Engineer: The target is flavodoxin, with this sequence: MSKSLIIYFSRADENYAVGYIEKGNTEITAEYVQELTGADMFKVEPLVPYSAEYNKCIEEAKVRVGNAPIKEELPDISEYDTVFVMSPIYWGTYAPEVETAIEGVDFSGKTIRVISTHEGSGLGSMVSDVKNICKGANVDSRGLAIKGTQVKDSKKIIQAWL

The starting minibinder is: REELEKYFETLSKKERVELFEIAFKIMKKLGMPVKYGASLAENFEEIAEKLGAAGMSPKEQVELFKKLAQ

Computed backbone of the complex, before any changes:
Amino acid sequence: MSKSLIIYFSRADENYAVGYIEKGNTEITAEYVQELTGADMFKVEPLVPYSAEYNKCIEEAKVRVGNAPIKEELPDISEYDTVFVMSPIYWGTYAPEVETAIEGVDFSGKTIRVISTHEGSGLGSMVSDVKNICKGANVDSRGLAIKGTQVKDSKKIIQAWL
Amino acid sequence: REELEKYFETLSKKERVELFEIAFKIMKKLGMPVKYGASLAENFEEIAEKLGAAGMSPKEQVELFKKLAQ
Repeated sequence: MSKSLIIYFSRADENYAVGYIEKGNTEITAEYVQELTGADMFKVEPLVPYSAEYNKCIEEAKVRVGNAPIKEELPDISEYDTVFVMSPIYWGTYAPEVETAIEGVDFSGKTIRVISTHEGSGLGSMVSDVKNICKGANVDSRGLAIKGTQVKDSKKIIQAWL
Repeated sequence: REELEKYFETLSKKERVELFEIAFKIMKKLGMPVKYGASLAENFEEIAEKLGAAGMSPKEQVELFKKLAQ
């Protein structure tokens, strides 16, 4: 039996296209992946919360590129065969905290699958950025991008993509 | 669009952030709506069409846009 892990960042507050939301699009998406796969879930939490206002959030994400501390490091992942890396798209790629979570972790021999949530940008450079930082992993080049307005109805799309 | 996407994958995350800011600056100067949710490639394509530069390579577009944003 293979084991799967979901590594995700998600933010609820004000968003560009969908406006204010109570549960983040990436969290909803991660819950669907968990329901379909039985994966364990690891939520990446910024050490300093993002501002609720969208414009402030995107400026904070810009400043944090390359220096985005998180509350908790990943646990021992040696048991997992498949890892889902999931994030909203900030400035054309994953949130900077996602990089902190996966940077320096040994993903050798594992399959990494990438899912973005976005408001028009698709996957951006997220797949290539995951490939670059997770050297030696088998990163599936076929990522899935789910537009925020479609997230609540996306379970069948996710199931077909898996 | 695929040419732009491939070129941008060769850049660092900080370089891509810089290019987003350049694109937004040019869009404001040209009176174009700024689309904060669009991809970098989509933003570049829209600017290139407005400027008649769609035939330029991604690298040439970057050089042109950097000059225009100054």

Analyst: All the structures and binding changes here are computational predictions, not experimental observations.

Engineer: The first variant combines Lys14Arg, Phe20Trp and Glu21Leu in the binder's second helix. How does it fare?

Analyst: It scores far below the starting design, and no reliable bound structure emerges. Originally, Lys14 touches target Val65, Phe20 lies against target Trp91 and Gly92, and Glu21 meets Trp91 while forming a salt bridge with target Lys62. Leucine cannot keep that bridge and tryptophan may crowd the site, but the changes cannot be judged separately.

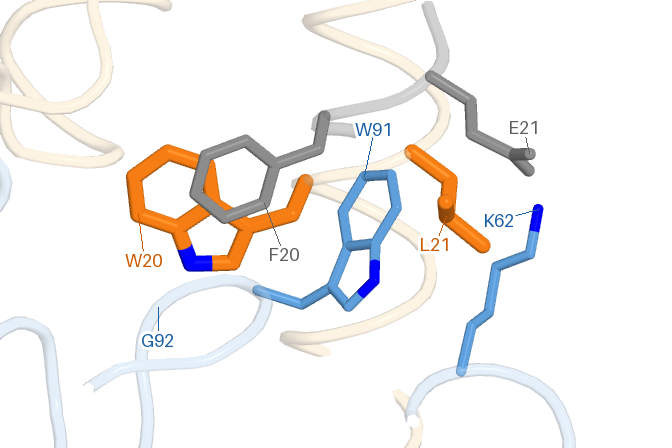
Phe20Trp and Glu21Leu near target Lys62, Trp91 and Gly92, with old side chains gray, new ones orange and target residues blue. Dashes in these pictures mark polar contacts in a single prediction; some don't hold up in repeat predictions, and the text doesn't count them.

Engineer: What about Glu21Phe alone?

Analyst: That is a large predicted loss, again without a trustworthy placement on the target. Phenylalanine might seem a natural partner for target Trp91, but it adds bulk and removes the charge that pairs with target Lys62. Either could matter, so the start remains the current lead.

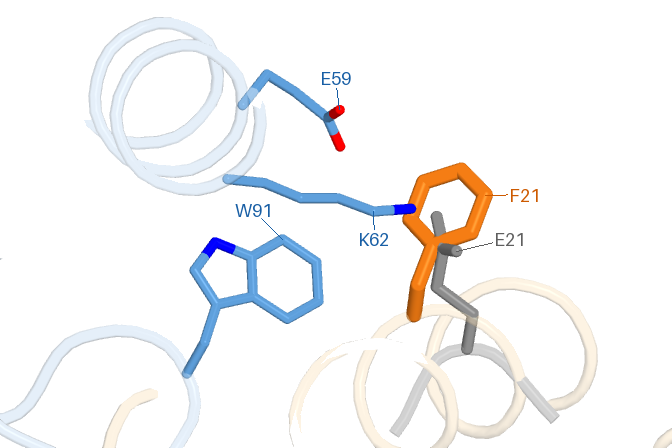
Glu21Phe with target Glu59, Lys62 and Trp91.

Engineer: And Glu42Asp, in the third helix?

Analyst: It is predicted to be neutral and is not kept. Both acids only graze target Gly120, so shortening the side chain probably matters little. A backbone hydrogen bond between binder Gly37 and Gly120 disappears, at no evident cost.

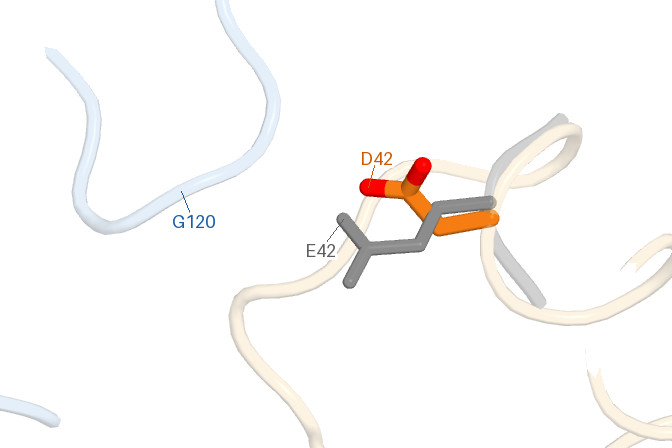
Glu42Asp beside target Gly120.

Engineer: What happens with Arg16Val and Glu42Met together?

Analyst: The variant is a much poorer predicted binder, and its position on the target is uncertain. Binder Arg16 hydrogen-bonds to target Ser125 and forms a salt bridge with target Asp129. Short, nonpolar valine can do neither. Since Glu42 is peripheral, I suspect the arginine, though this pair does not isolate it.

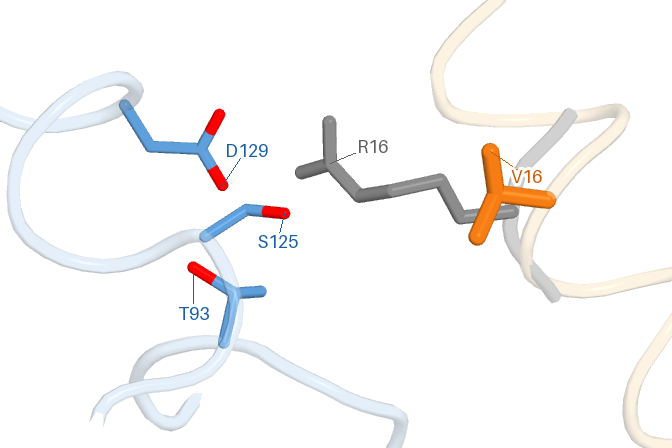
Arg16Val, laid onto the earlier design's pose, with target Thr93, Ser125 and Asp129.

Engineer: Next come Glu9Gln, Lys35Asn and Leu64Lys.

Analyst: The predicted effect is positive, and all three enter the current lead. In the first helix, Gln9 rests against target Ser128 as the glutamate did. Loop residue 35 still only brushes target Tyr16, and residue 64, in the fourth helix, has no lasting target contact. Binder Tyr36 gains a hydrogen bond from its backbone to Tyr16. That may help, as may removing a negative charge near target Asp129, but no single change can take the credit.

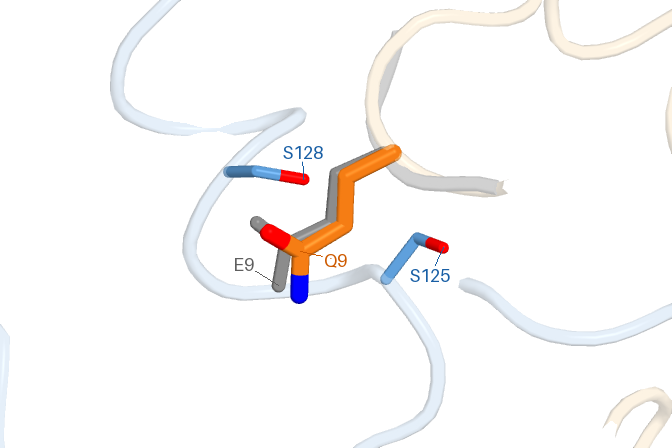
Glu9Gln with target Ser125 and Ser128.

Engineer: What does Tyr36Lys do in that loop?

Analyst: It scores above the current lead and replaces it. The tyrosine contacts just target Tyr16. Lysine keeps that contact and the backbone hydrogen bond, reaches target Tyr54 and Ile58, and hydrogen-bonds to target Asn55. Its flexible carbon chain can lie along nonpolar groups while its amino tip finds a polar partner, which plausibly explains the gain.

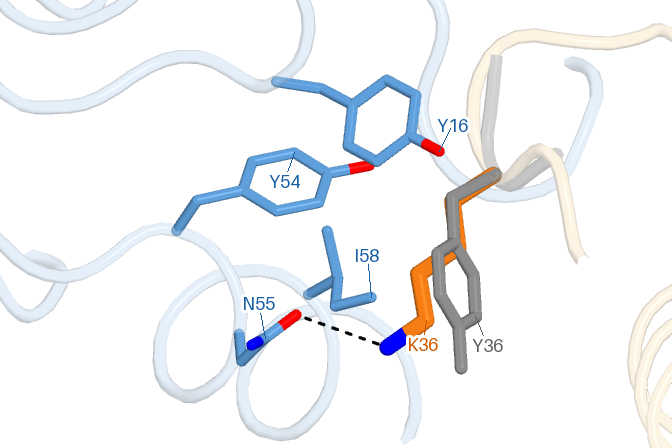
Tyr36Lys among target Tyr16, Tyr54, Asn55 and Ile58.

Engineer: How about Leu19Ala, back in the second helix?

Analyst: It is predicted to be deleterious and is dropped. Neither side chain makes steady contact with the target. Elsewhere, binder Gln9 picks up target Ser125, and binder Glu21 is no longer close to the like-charged target Glu59, neither of which explains a loss. Perhaps leucine supports the binder's own fold.

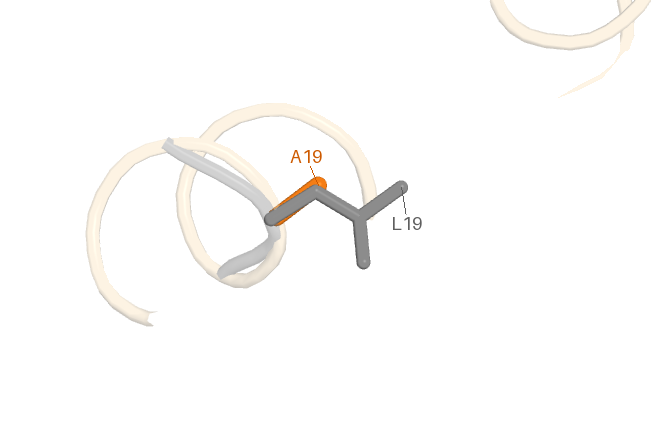
Leu19Ala, with no target residue close enough to be drawn.

Engineer: Suppose the loop takes Gly37Leu, Ala38Ser and Ser39Asn.

Analyst: The predicted loss is large. Gly37 forms backbone hydrogen bonds with target Gly120 and Ser121. Leucine keeps the Ser121 bond and touches target Tyr16 and Glu119, but gives up the Gly120 bond. Residue 38 still skims Ser121, and Asn39 meets it more loosely than serine did. Binder Lys36 also loses its hold on Tyr16 and its hydrogen bond to target Asn55, suggesting that the bulkier loop sits differently.

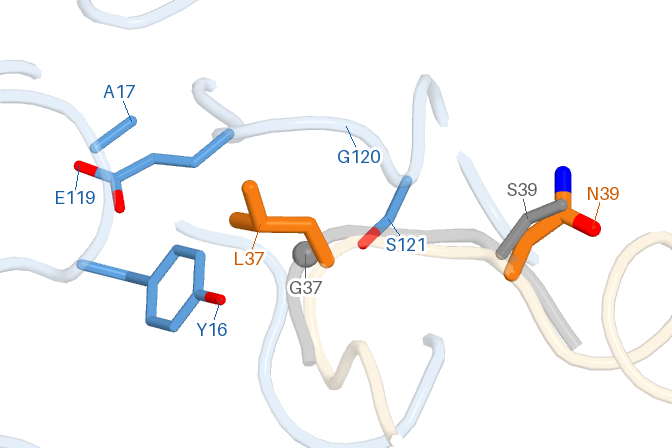
Gly37Leu and Ser39Asn with target Tyr16, Glu119, Gly120 and Ser121.

Engineer: And Phe8Leu, Lys36Tyr and Glu42Arg?

Analyst: That variant scores below the current lead. Restoring tyrosine retains the contacts with target Tyr16 but surrenders Tyr54, Asn55 and Ile58, consistent with the earlier comparison at position 36. Residues 8 and 42 also lose their faint contacts with target Ser125 and Gly120, respectively, and may contribute.

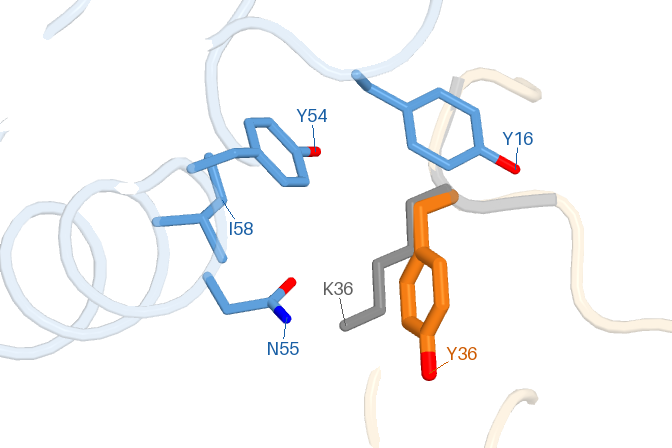
Lys36Tyr with target Tyr16, Tyr54, Asn55 and Ile58.

Engineer: What is the prediction for Phe8His with Phe20Met?

Analyst: The effect is strongly negative, leaving no dependable model of the complex. Binder Phe20 offers a flat, rigid ring to target Trp91 and Gly92, and flexible methionine may cover them less well. Phe8 hardly reaches target Ser125, but a polar histidine there could disturb the binder itself, so the cause stays open.

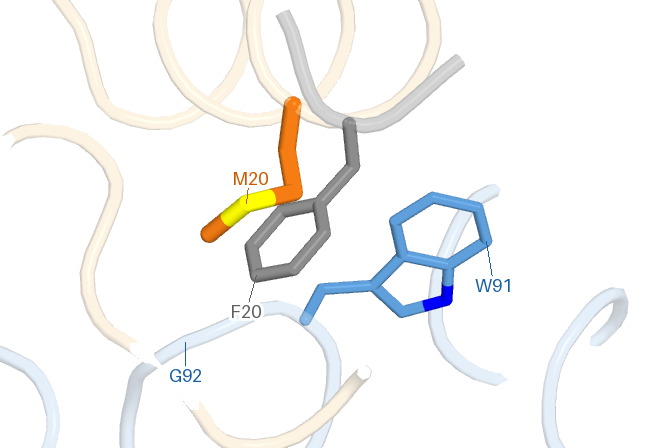
Phe20Met against target Trp91 and Gly92.

Engineer: Does the binder's Gly55Ser make a difference?

Analyst: It scores level with the current lead, which stays. This loop position has no persistent target contact with either residue. Binder Lys36 slips away from target Ile58, hinting that this particular contact is dispensable.

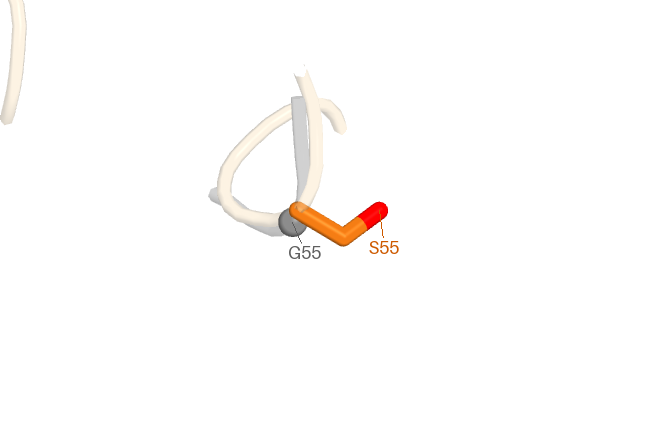
Gly55Ser, with no target residue near enough to show.

Engineer: Now take Gln9Leu, Lys13Arg and Ala38Val.

Analyst: Together they make a far poorer predicted binder. In the second helix, Arg13 keeps lysine's salt bridge with target Glu99 and its contacts with Thr93 and Tyr94. It adds target Val65 and a hydrogen bond to the Tyr94 backbone, but loses Asp129. Residue 9 shifts from target Ser128 to Ser125, Val38 grazes target Gly120 as well as Ser121, and binder Asn35 gains a hydrogen bond to target Tyr16. These contacts do not readily explain so large a drop.

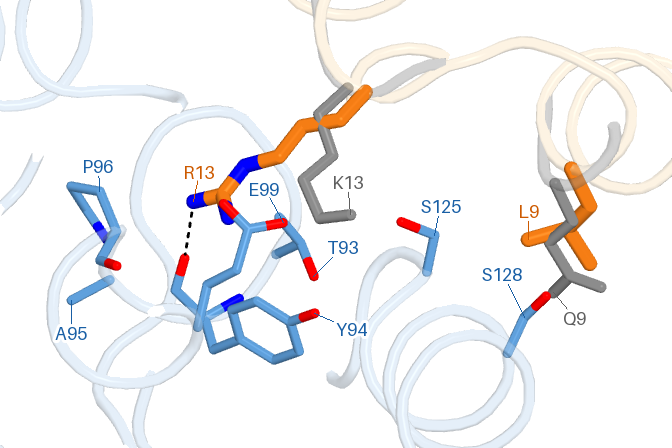
Lys13Arg and Gln9Leu with target Thr93, Tyr94, Glu99, Ser125 and Ser128.

Engineer: What about Phe8Tyr with Lys36Glu?

Analyst: This pair scores well below the current lead, a large loss with no credible bound arrangement. Glutamate shortens and reverses the charge of the side chain that spans target Tyr16, Tyr54, Asn55 and Ile58. Acidic target residues such as Glu59 might repel it, though the hydroxyl added at the peripheral position 8 could also play a part.

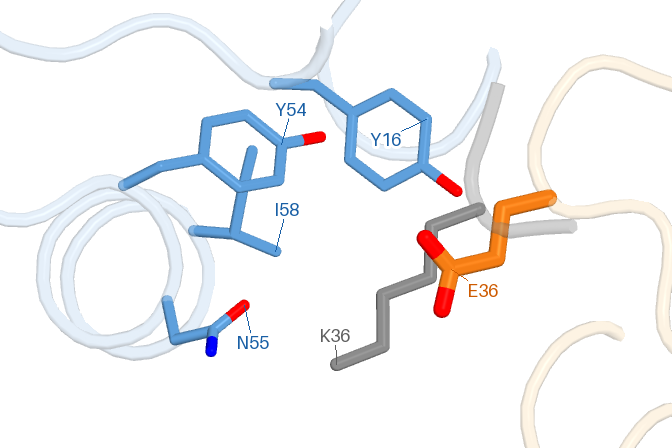
Lys36Glu with target Tyr16, Tyr54, Asn55 and Ile58.

Engineer: How do Arg1Met and Val17Ile compare?

Analyst: They bring a predicted gain, and both join the current lead. Residue 1 has no stable target contact before or after. In the second helix, Ile17 sits against target Lys62 and Trp91 just as valine did, and its extra carbon may fill that space more snugly. That is an inference, since the changes come together. Binder Lys36 loses its contact with target Ile58.

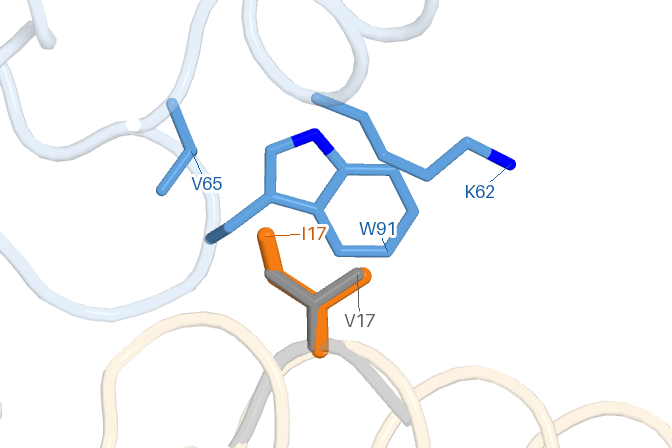
Val17Ile with target Lys62, Val65 and Trp91.

Engineer: And Glu18Lys, next door?

Analyst: The predicted effect is neutral, so glutamate stays. Neither residue engages the target consistently. Neighbors along a helix point in different directions, which probably explains why a charge reversal is tolerated right beside Ile17.

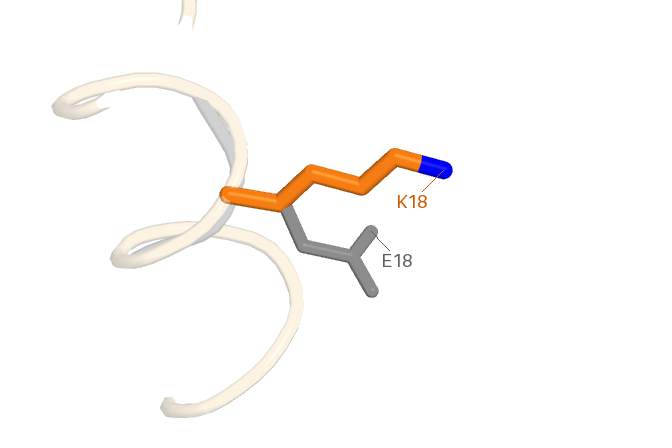
Glu18Lys, with no target residue within drawing range.

Engineer: What do Gly37Tyr and Ser39Glu do?

Analyst: They are predicted to be strongly deleterious. Tyr37 reaches target Tyr16, Tyr54 and Glu119 and retains the backbone bond to Ser121, but loses the one to Gly120. Glu39 still touches Ser121. Meanwhile, binder Lys36 loses its contact and backbone bond with Tyr16, and binder Arg16 leaves target Ser125. As with leucine, a large residue at 37 seems to displace Lys36, although an acid at 39, near target Glu119, may hurt too.

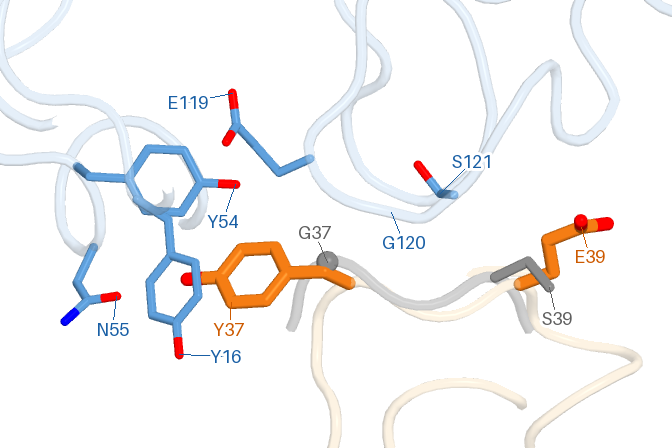
Gly37Tyr and Ser39Glu with target Tyr16, Tyr54, Glu119, Gly120 and Ser121.

Engineer: What if Lys13Asn is paired with Arg16Gln?

Analyst: A large predicted loss follows, and the binder cannot be placed with confidence. Lys13 forms a salt bridge with target Glu99, and Arg16 with target Asp129. The shorter, neutral amides can make hydrogen bonds but cannot pair charges. This acidic patch probably favors long, positive side chains, though their separate contributions are unknown.

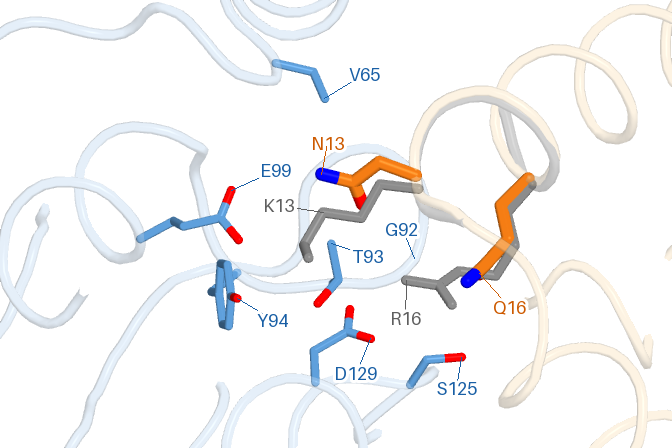
Lys13Asn and Arg16Gln, laid onto the earlier design's pose, with target Thr93, Tyr94, Glu99, Ser125 and Asp129.

Engineer: And Asn35Trp in the loop?

Analyst: It scores below the current lead and is not kept. Asparagine only brushes target Tyr16, whereas tryptophan lies against Tyr16 and Ala17 and hydrogen-bonds to the backbone of target Glu119. The added contacts leave the loss unexplained, and show that touching more of the target need not improve the prediction.

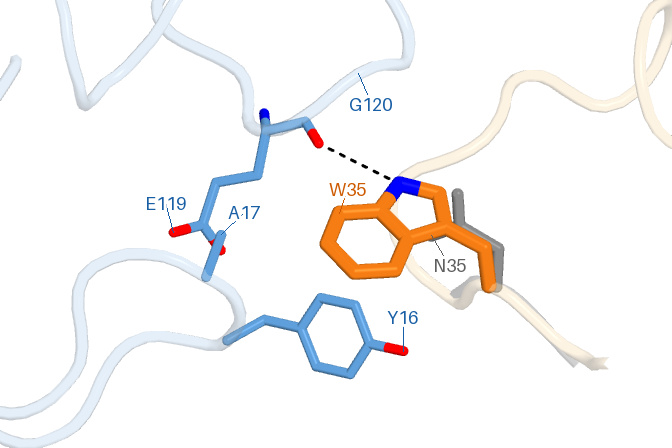
Asn35Trp with target Tyr16, Ala17, Glu119 and Gly120.

Engineer: Which design comes out best overall?

Analyst: The one carrying Arg1Met, Glu9Gln, Val17Ile, Lys35Asn, Tyr36Lys and Leu64Lys. It is a far better predicted binder than the start, with a confidently modelled interface. Its sequence is: MEELEKYFQTLSKKERIELFEIAFKIMKKLGMPVNKGASLAENFEEIAEKLGAAGMSPKEQVEKFKKLAQ

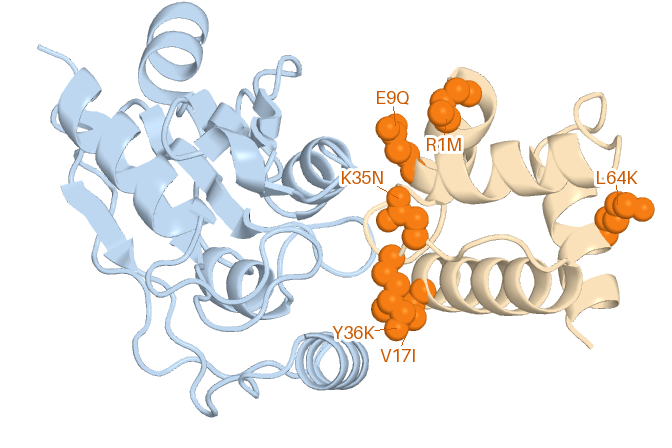
The final complex, with the target pale blue, the binder pale orange and side chains that differ from the start as orange spheres.

Engineer: So what does this target want from a binder?

Analyst: The predictions favor a second helix that surrounds target Trp91 with Ile17, Phe20 and Phe24, while binder Glu21 pairs with target Lys62. They also favor long, positive side chains at binder positions 13 and 16, here lysine and arginine, facing target Glu99 and Asp129. At the edges, binder Gln9 meets target Ser128 and binder Lys14 meets target Val65.

In the binder's loop, the best-supported choice is Lys36, which reaches target Tyr16, Tyr54 and Asn55. Beside it, the predictions favor small residues: Gly37 for backbone bonds to target Gly120 and Ser121, and Ser39 against Ser121.

They argue against bulk at 35, an aromatic ring at 21 and trimming Leu19 to alanine. With less certainty, because those changes come in groups, they also argue against bulk at 37 to 39, an acid at 36, replacing Phe20, and removing the positive charges at 13 and 16.